Mutational analysis of a minibinder against a DUF1292 domain-containing protein

The target is a DUF1292 domain-containing protein from Eubacteriales, modelled with this sequence: MPEKTMKFTDDEGNKVEYAILEQKLINNTEYVAMAPVNNKNDVEIFKIKFDKDWNETLIQVESEVELNMVRQVSNVKF

The starting design is a 72-residue minibinder: MEEERRRARRYAVIAAALFAALIRRRPNPVGYSMTQEAGGLSFELTAEENGVRVVATFPDGSVEDYFFKLEQ

A model of the two together, with the target as the first chain:
């Protein structure tokens, strides 16, 4: 996937830009690795799951077991 | 049109995840909003009690309202 960023503007006009480092589908769950463009070492992992109504739910991945599973298939160091 | 809406929803959910990462460190994030423009669309993201609301405005002026639940 090409490198992507998303730039946000707050209500004071300040701009923040995040890089989407990797999007990977693992066992029907999508994982997204992201970091601020000015601090690529601050990597965060979210997963996107569908609830019973097929709506997306966002969950920050925090458990070390799940993080290690993602690390083993990811091209991103975190 | 259906394809455009599907693409917009996919963009919106990724934007919401990034927004969630931004606001998790704020002391009282509910009501905090940010905007983004991409692909001819305008997005407004707002923190709510249990998730992120994304309002997308299309070039024709029509609006889509998405809500993505944020757990934990």
């Amino acid at each position: 996937m090409p490198e992507k960023t998303m730039k946000f503007t707050d209500d004071e006009g300040n701009k923040v830009e995040y890089a989407i480092l990797e999007q990977k589908l693992i066992n029907n769950t999508e994982y997204v690795a992201m970091a601020p463009v000015n601090n690529k070492n601050d990597v965060e992992i979210f997963k996107i799951k569908f609830d019973k109504d097929w709506n997306e739910t966002l969950i920050q991945v925090e458990s070390e077991v799940e993080l290690n599973m993602v690390r083993q298939v990811s091209n991103v160091k975190f | 049109m259906e394809e455009e809406r599907r693409r917009a929803r996919r963009y919106a959910v990724i934007a919401a995840a990034l927004f969630a990462a931004l606001i998790r460190r704020r002391p009282n994030p509910v009501g905090y909003s940010m905007t983004q423009e991409a692909g001819g669309l305008s997005f407004e993201l707002t923190a709510e009690e249990n998730g992120v609301r994304v309002v997308a405005t299309f070039p024709d002026g029509s609006v889509e309202d998405y809500f993505f639940k944020l757990e934990q």

The site lies mainly on the target's strands. The binder's first helix covers a hydrophobic surface formed by target M6, F8, V16, Y18, I20, M34, F46 and I48, while its arginines pair with target E30, D42, E44 and E56 around the rim. On one side, the binder's first strand makes a backbone hydrogen bond to target T9; on the other, its C-terminal segment bonds to the backbone of target L58.

All structures and binding effects described here are computed, not measured. Each trial mutates the working design, the best so far, and is compared with it.

Trial 1 introduces A16G and L22N into the starting design, and the pair is predicted to be very harmful to binding. In the original helix, binder L22 rests on target F8, V16 and Y18, whereas binder A16 only grazes target L58. The variant cannot be placed reliably on the target. A polar asparagine is a poor match for that surface and glycine tends to destabilize helices, so either could contribute. Neither is kept.

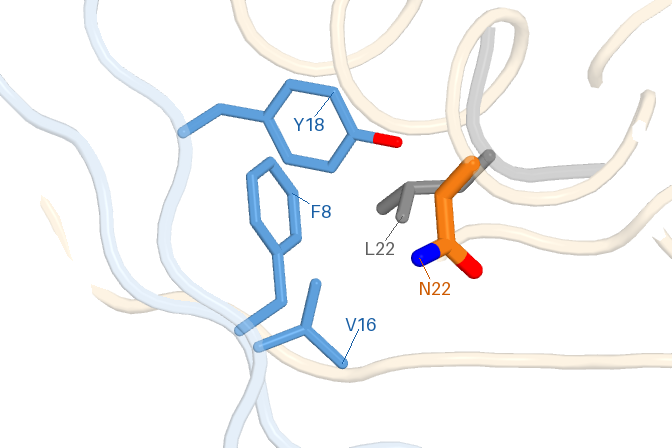
Binder L22N with target F8, V16 and Y18; close-ups show the old side chain in gray, the new one in orange and target residues in blue. In every panel, a dashed line is a polar contact in that particular model; the discussion ignores those that don't recur across predictions.

In trial 2, R24E with R25M hinders predicted binding. Binder R24 originally forms a salt bridge with target E44, and binder R25 with target D42 and E44. The variant sits differently, with its new glutamate paired with target K4 and its methionine finding no lasting partner. Losing both positive charges beside an acidic patch probably disfavors the original placement, and the working design is unchanged.

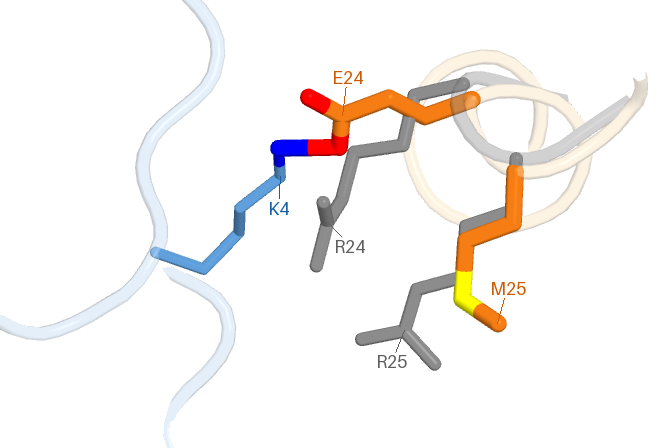
Binder R24E and R25M with target K4, the old binder superimposed on the new pose.

Trial 3 combines A15L and F19I, which are expected to make the binder bind far worse. Both helix positions lie near target F8, binder A15 against it and binder F19 only brushing it. No dependable complex emerges after the change. Leucine may be too large for the space alanine occupies, although its effect cannot be separated from that of F19I. Both are discarded.

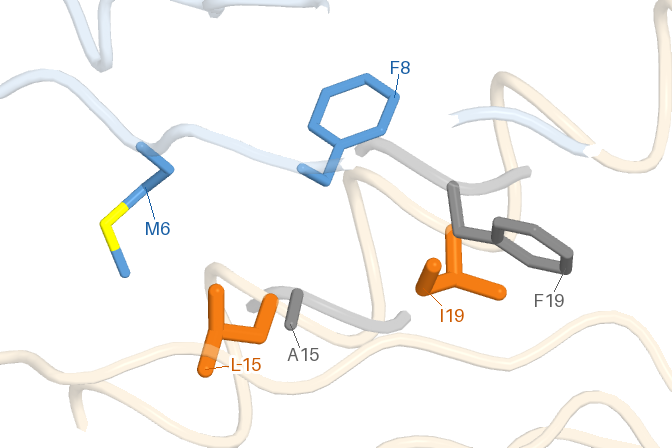
Binder A15L and F19I with target M6 and F8.

In trial 4, L22R and T35I are computed to be harmful to binding. Arginine at binder position 22 still touches target V16 but gives up target F8 and Y18. Binder I35 preserves the backbone bond to target T9, which needs no particular side chain. Elsewhere, binder R24 shifts its packing from target E44 to Q60, binder Y32 gains a hydrogen bond to target D10, and binder A21 leaves target Y18. The new polar contacts apparently do not repay the lost aromatic packing, and the pair is dropped.

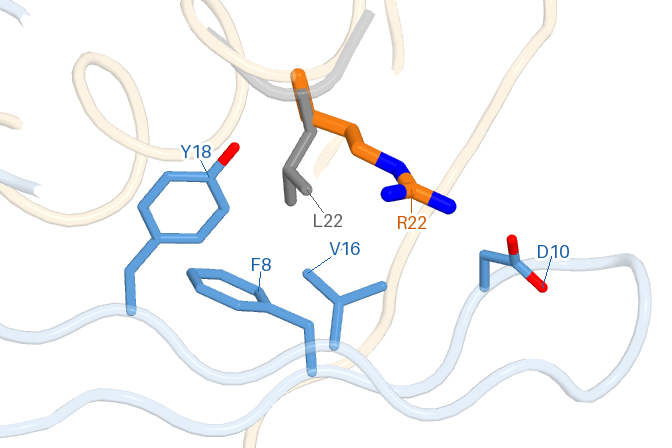
Binder L22R with target F8, D10, V16 and Y18.

Trial 5, I14T with N50D, greatly hinders modelled binding. Binder I14 lies on the helix against target M6 and I20, while binder N50 is in a loop with no consistent target contact. The variant has no well-defined bound position. The smaller, more polar threonine is the likelier cause, though the added negative charge may also matter against this acidic target. The working design stands.

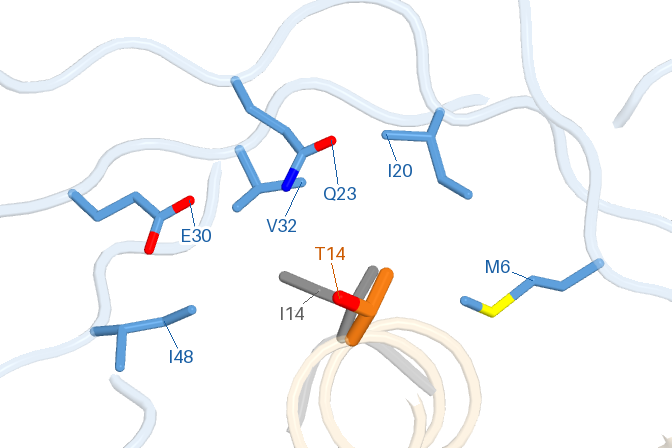
Binder I14T, overlaid on the earlier pose, with target M6, I20, V32 and I48.

Trial 6 makes L22G and L45M, and the binder is predicted to bind far worse. Glycine removes the side chain that covers target F8, V16 and Y18, and methionine replaces a second-strand leucine that also meets target F8. The resulting complex is too uncertain to read, but disturbed packing around target F8 and a less stable helix are both plausible. Neither mutation is retained.

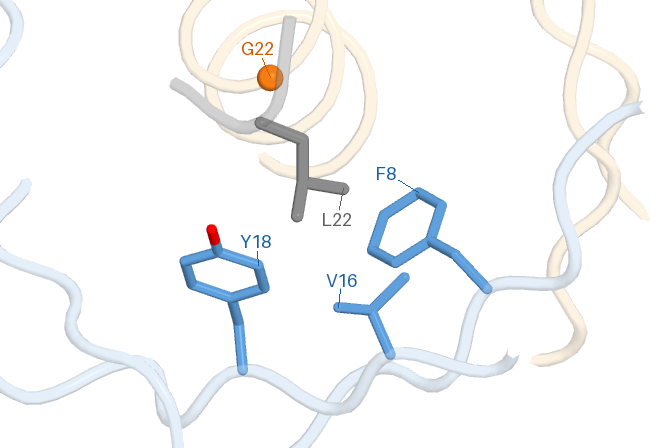
Binder L22G with target F8, V16 and Y18.

In trial 7, I14N and A21D are very harmful to computed binding. The original helix residues make nonpolar contacts, binder I14 with target M6 and I20, and binder A21 with target Y18. The variant finds no reliable placement and is set aside. Burying an amide and a carboxylate without polar partners is costly, which would fit both this result and the earlier one involving I14T.

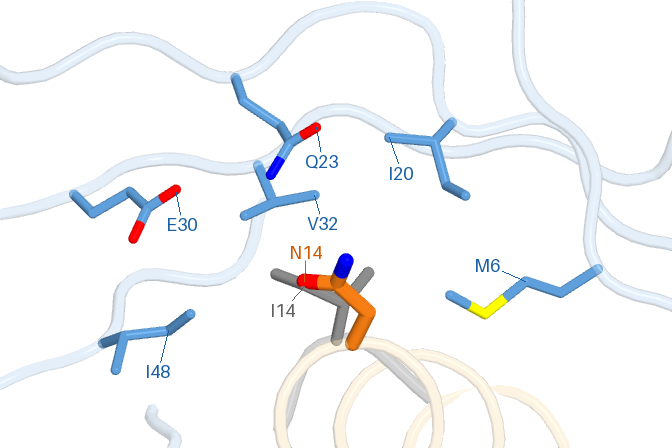
Binder I14N, overlaid on the earlier pose, with target M6, I20, V32 and I48.

Trial 8 pairs R10K with L70W, which is predicted to hinder binding severely. Binder R10 forms a salt bridge from the helix to target E30, and binder L70, in the C-terminal loop, leans on target L58. Lysine keeps the charge with a shorter reach, while tryptophan adds considerable bulk. With no trustworthy structure of the bound variant, the contacts do not explain the size of the loss. The pair is rejected.

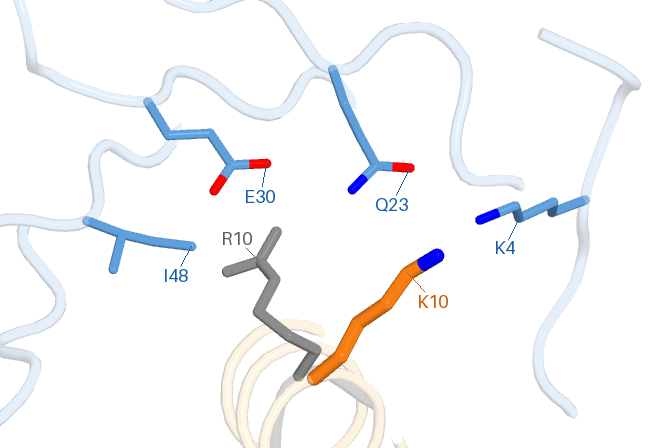
Binder R10K, overlaid on the earlier pose, with target K4, Q23, E30 and I48.

In trial 9, R24H and L70Y are expected to leave the binder binding far worse. Histidine is mostly uncharged at neutral pH and is unlikely to replace the salt bridge from binder R24 to target E44. Tyrosine puts an aromatic ring where binder L70 meets target L58, and may crowd it, as tryptophan might. The variant's placement is unresolved, and the starting design remains the working design.

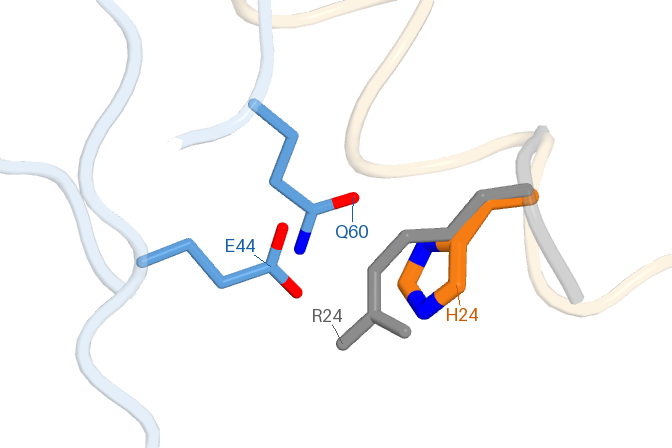
Binder R24H, overlaid on the earlier pose, with target E44 and Q60.

Trial 10 introduces R9P and E71A, modelled as very harmful to binding. Binder R9 forms a salt bridge with target E56, while binder E71 touches target T57 and bonds to the backbone of target L58. No clear binding mode survives. Proline both removes a charge and is likely to distort the helix, and alanine offers target T57 less surface. Neither is carried forward.

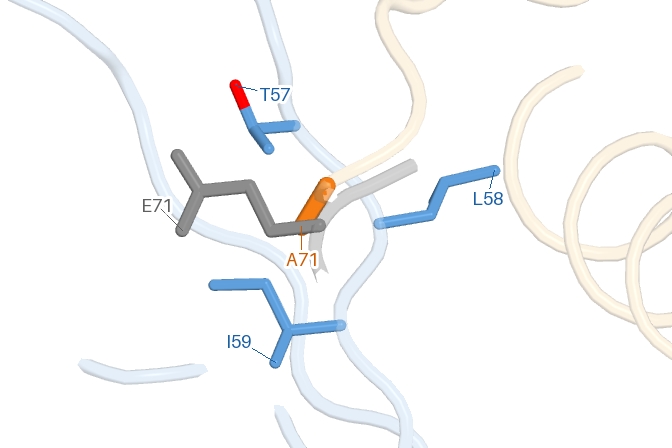
Binder E71A with target T57, L58 and I59.

In trial 11, L18V with F43Y helps predicted binding. Binder L18 reaches target M6, F8, Y18, I20 and M34; the shorter valine keeps only target F8, Y18 and M34. Binder I14 gains target V32, while binder A21 loses target Y18 and binder Q36 loses target M6. Binder position 43, on the second strand, has no stable target contact in either form. Valine may let the helix settle more comfortably, but the contacts alone do not establish this. Both mutations enter the working design.

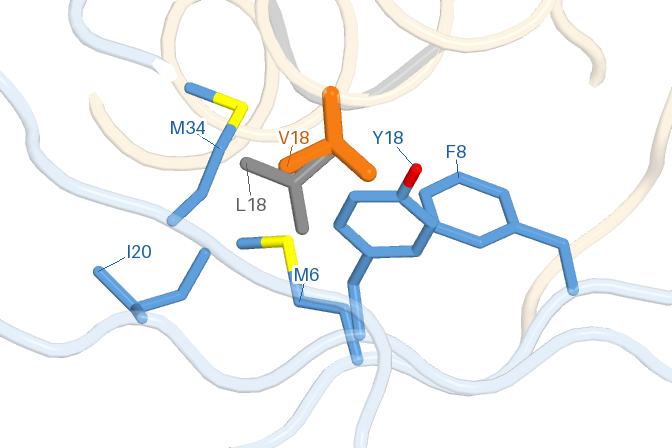
Binder L18V with target M6, F8, Y18, I20 and M34.

Trial 12 applies M34S and Q36Y, and the binder is computed to bind far worse. On the first strand, binder M34 spans target F8, T9, D10 and V16, and binder Q36 touches target F8 and hydrogen-bonds to the backbone of target K7. In the variant this strand moves across the site, serine bonding to the backbone of target E56 and L58, and tyrosine meeting target F46, L58 and Q60. The original pair probably helps locate the strand, and it stays in the working design.

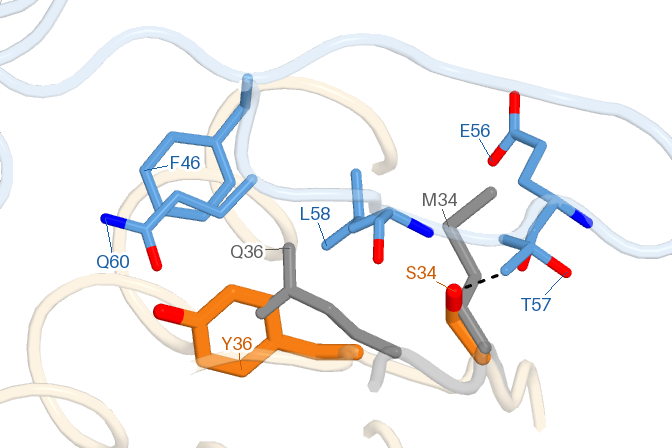
Binder M34S and Q36Y with target F46, E56, L58 and Q60, the old binder superimposed on the new pose.

In trial 13, A17M and S33F are essentially inconsequential for predicted binding. Binder A17 touches target F46, and methionine extends from the helix to target V32, M34, I48 and L58 as well. Binder S33 only skims target D10 and D11, whereas phenylalanine lies against target D11 and gains a backbone bond to it. Losses elsewhere, including the salt bridge from binder R10 to target E30, may offset these gains. A broader interface is not necessarily a better one, and the pair is not adopted.

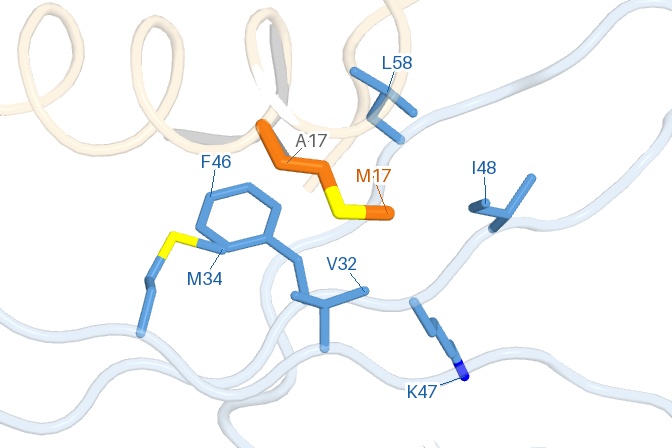
Binder A17M with target V32, M34, F46, I48 and L58.

Trial 14, V13L with V18L, hinders modelled binding. Leucine at helix position 13 keeps target I48 and E56 and adds target L58. Restoring binder L18 recovers target M6 and I20, but binder I14 loses target V32. This fits the idea that smaller side chains seat the helix better here, although V13L prevents a clean test of the reversal. The working design keeps both valines.

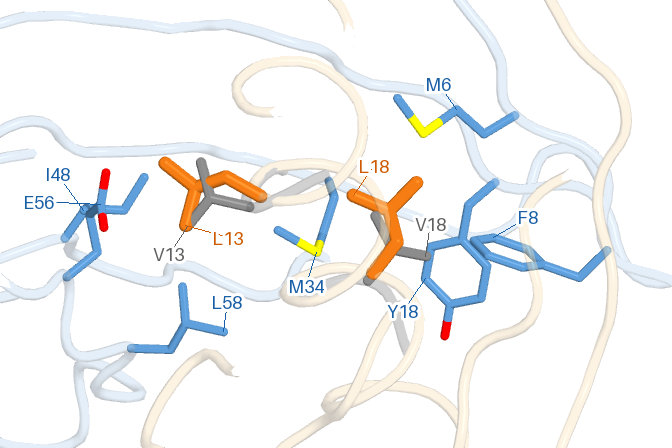
Binder V18L and V13L with target M6, F8, Y18, M34, I48, E56 and L58.

In trial 15, L22F and R25E are expected to make the binder bind far worse. In the working design, binder L22 contacts target V16 and Y18, and binder R25 pairs with target D42 and E44. The variant yields no credible bound arrangement. Glutamate would probably be repelled by those acids, and phenylalanine may be too bulky despite being hydrophobic. Both are discarded.

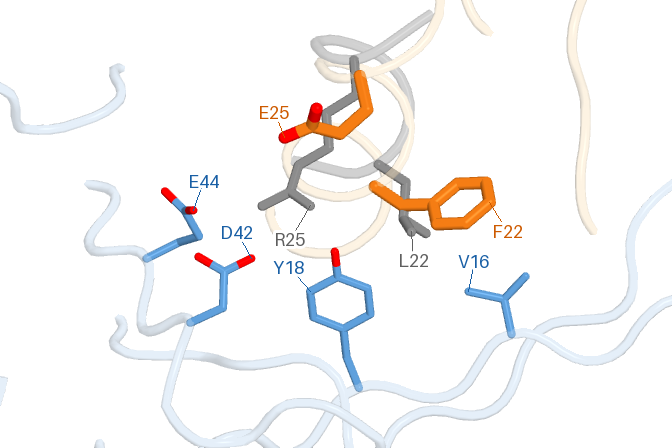
Binder L22F and R25E with target V16, Y18, D42 and E44.

Trial 16 combines L22I and E71P, which are predicted to be beneficial for binding. Isoleucine keeps target V16 and Y18 and regains target F8. Proline, lacking an amide hydrogen, gives up the backbone bond to target L58, but it retains target T57 and adds target I59. Binder Q36 also recovers target M6, while binder V13 loses target E56. Better nonpolar packing, a stiffer tail and less negative charge could each contribute. Both mutations are kept.

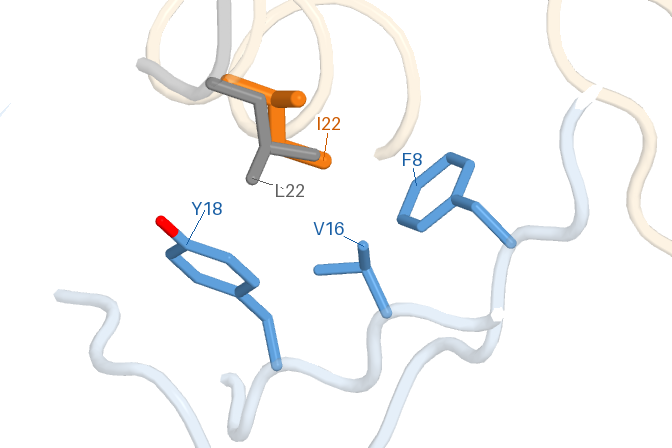
Binder L22I with target F8, V16 and Y18.

The best design overall carries L18V, L22I, F43Y and E71P. Its interface is modelled with confidence, and it is predicted to bind far better than the starting design. Its sequence is: MEEERRRARRYAVIAAAVFAAIIRRRPNPVGYSMTQEAGGLSYELTAEENGVRVVATFPDGSVEDYFFKLPQ

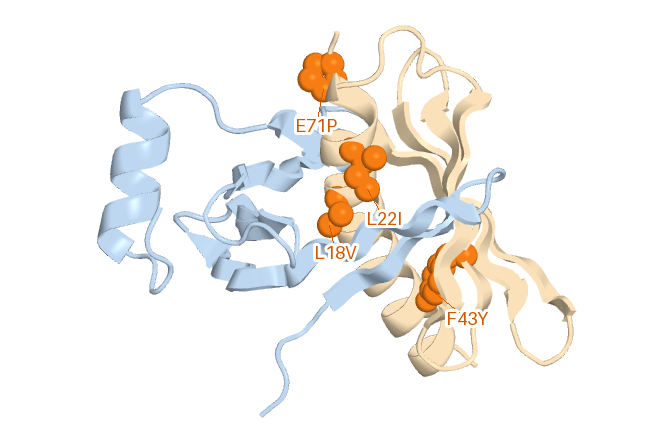
The final complex, with the target in pale blue, the binder in pale orange and side chains that differ from the start as orange spheres.

The predictions favor a binder whose helix lays compact hydrophobic side chains across the target's strands, though paired mutations make each positional preference an inference. Binder I14 covers target M6, I20 and V32, while binder V18 and I22 share target F8 and Y18, with a valine at binder position 13 and alanines at 15 and 21 alongside. Arginines at binder positions 9, 10, 24 and 25 suit the acidic rim, R24 pairing with target E62 in the final model. At the edges, the predictions favor backbone pairing through binder T35 and K69, supported by binder M34 and Q36 near target F8, and by binder F68, L70 and P71 along target E56 to I59.

They disfavor designs with polar residues at binder positions 14, 21 or 22, glycine or proline within the helix, or loss of positive charge at 24 and 25. Added bulk at 13, 15, 18, 22 or 70 also accompanies weaker predicted binding, so a close fit appears to matter more on this target than a larger side chain.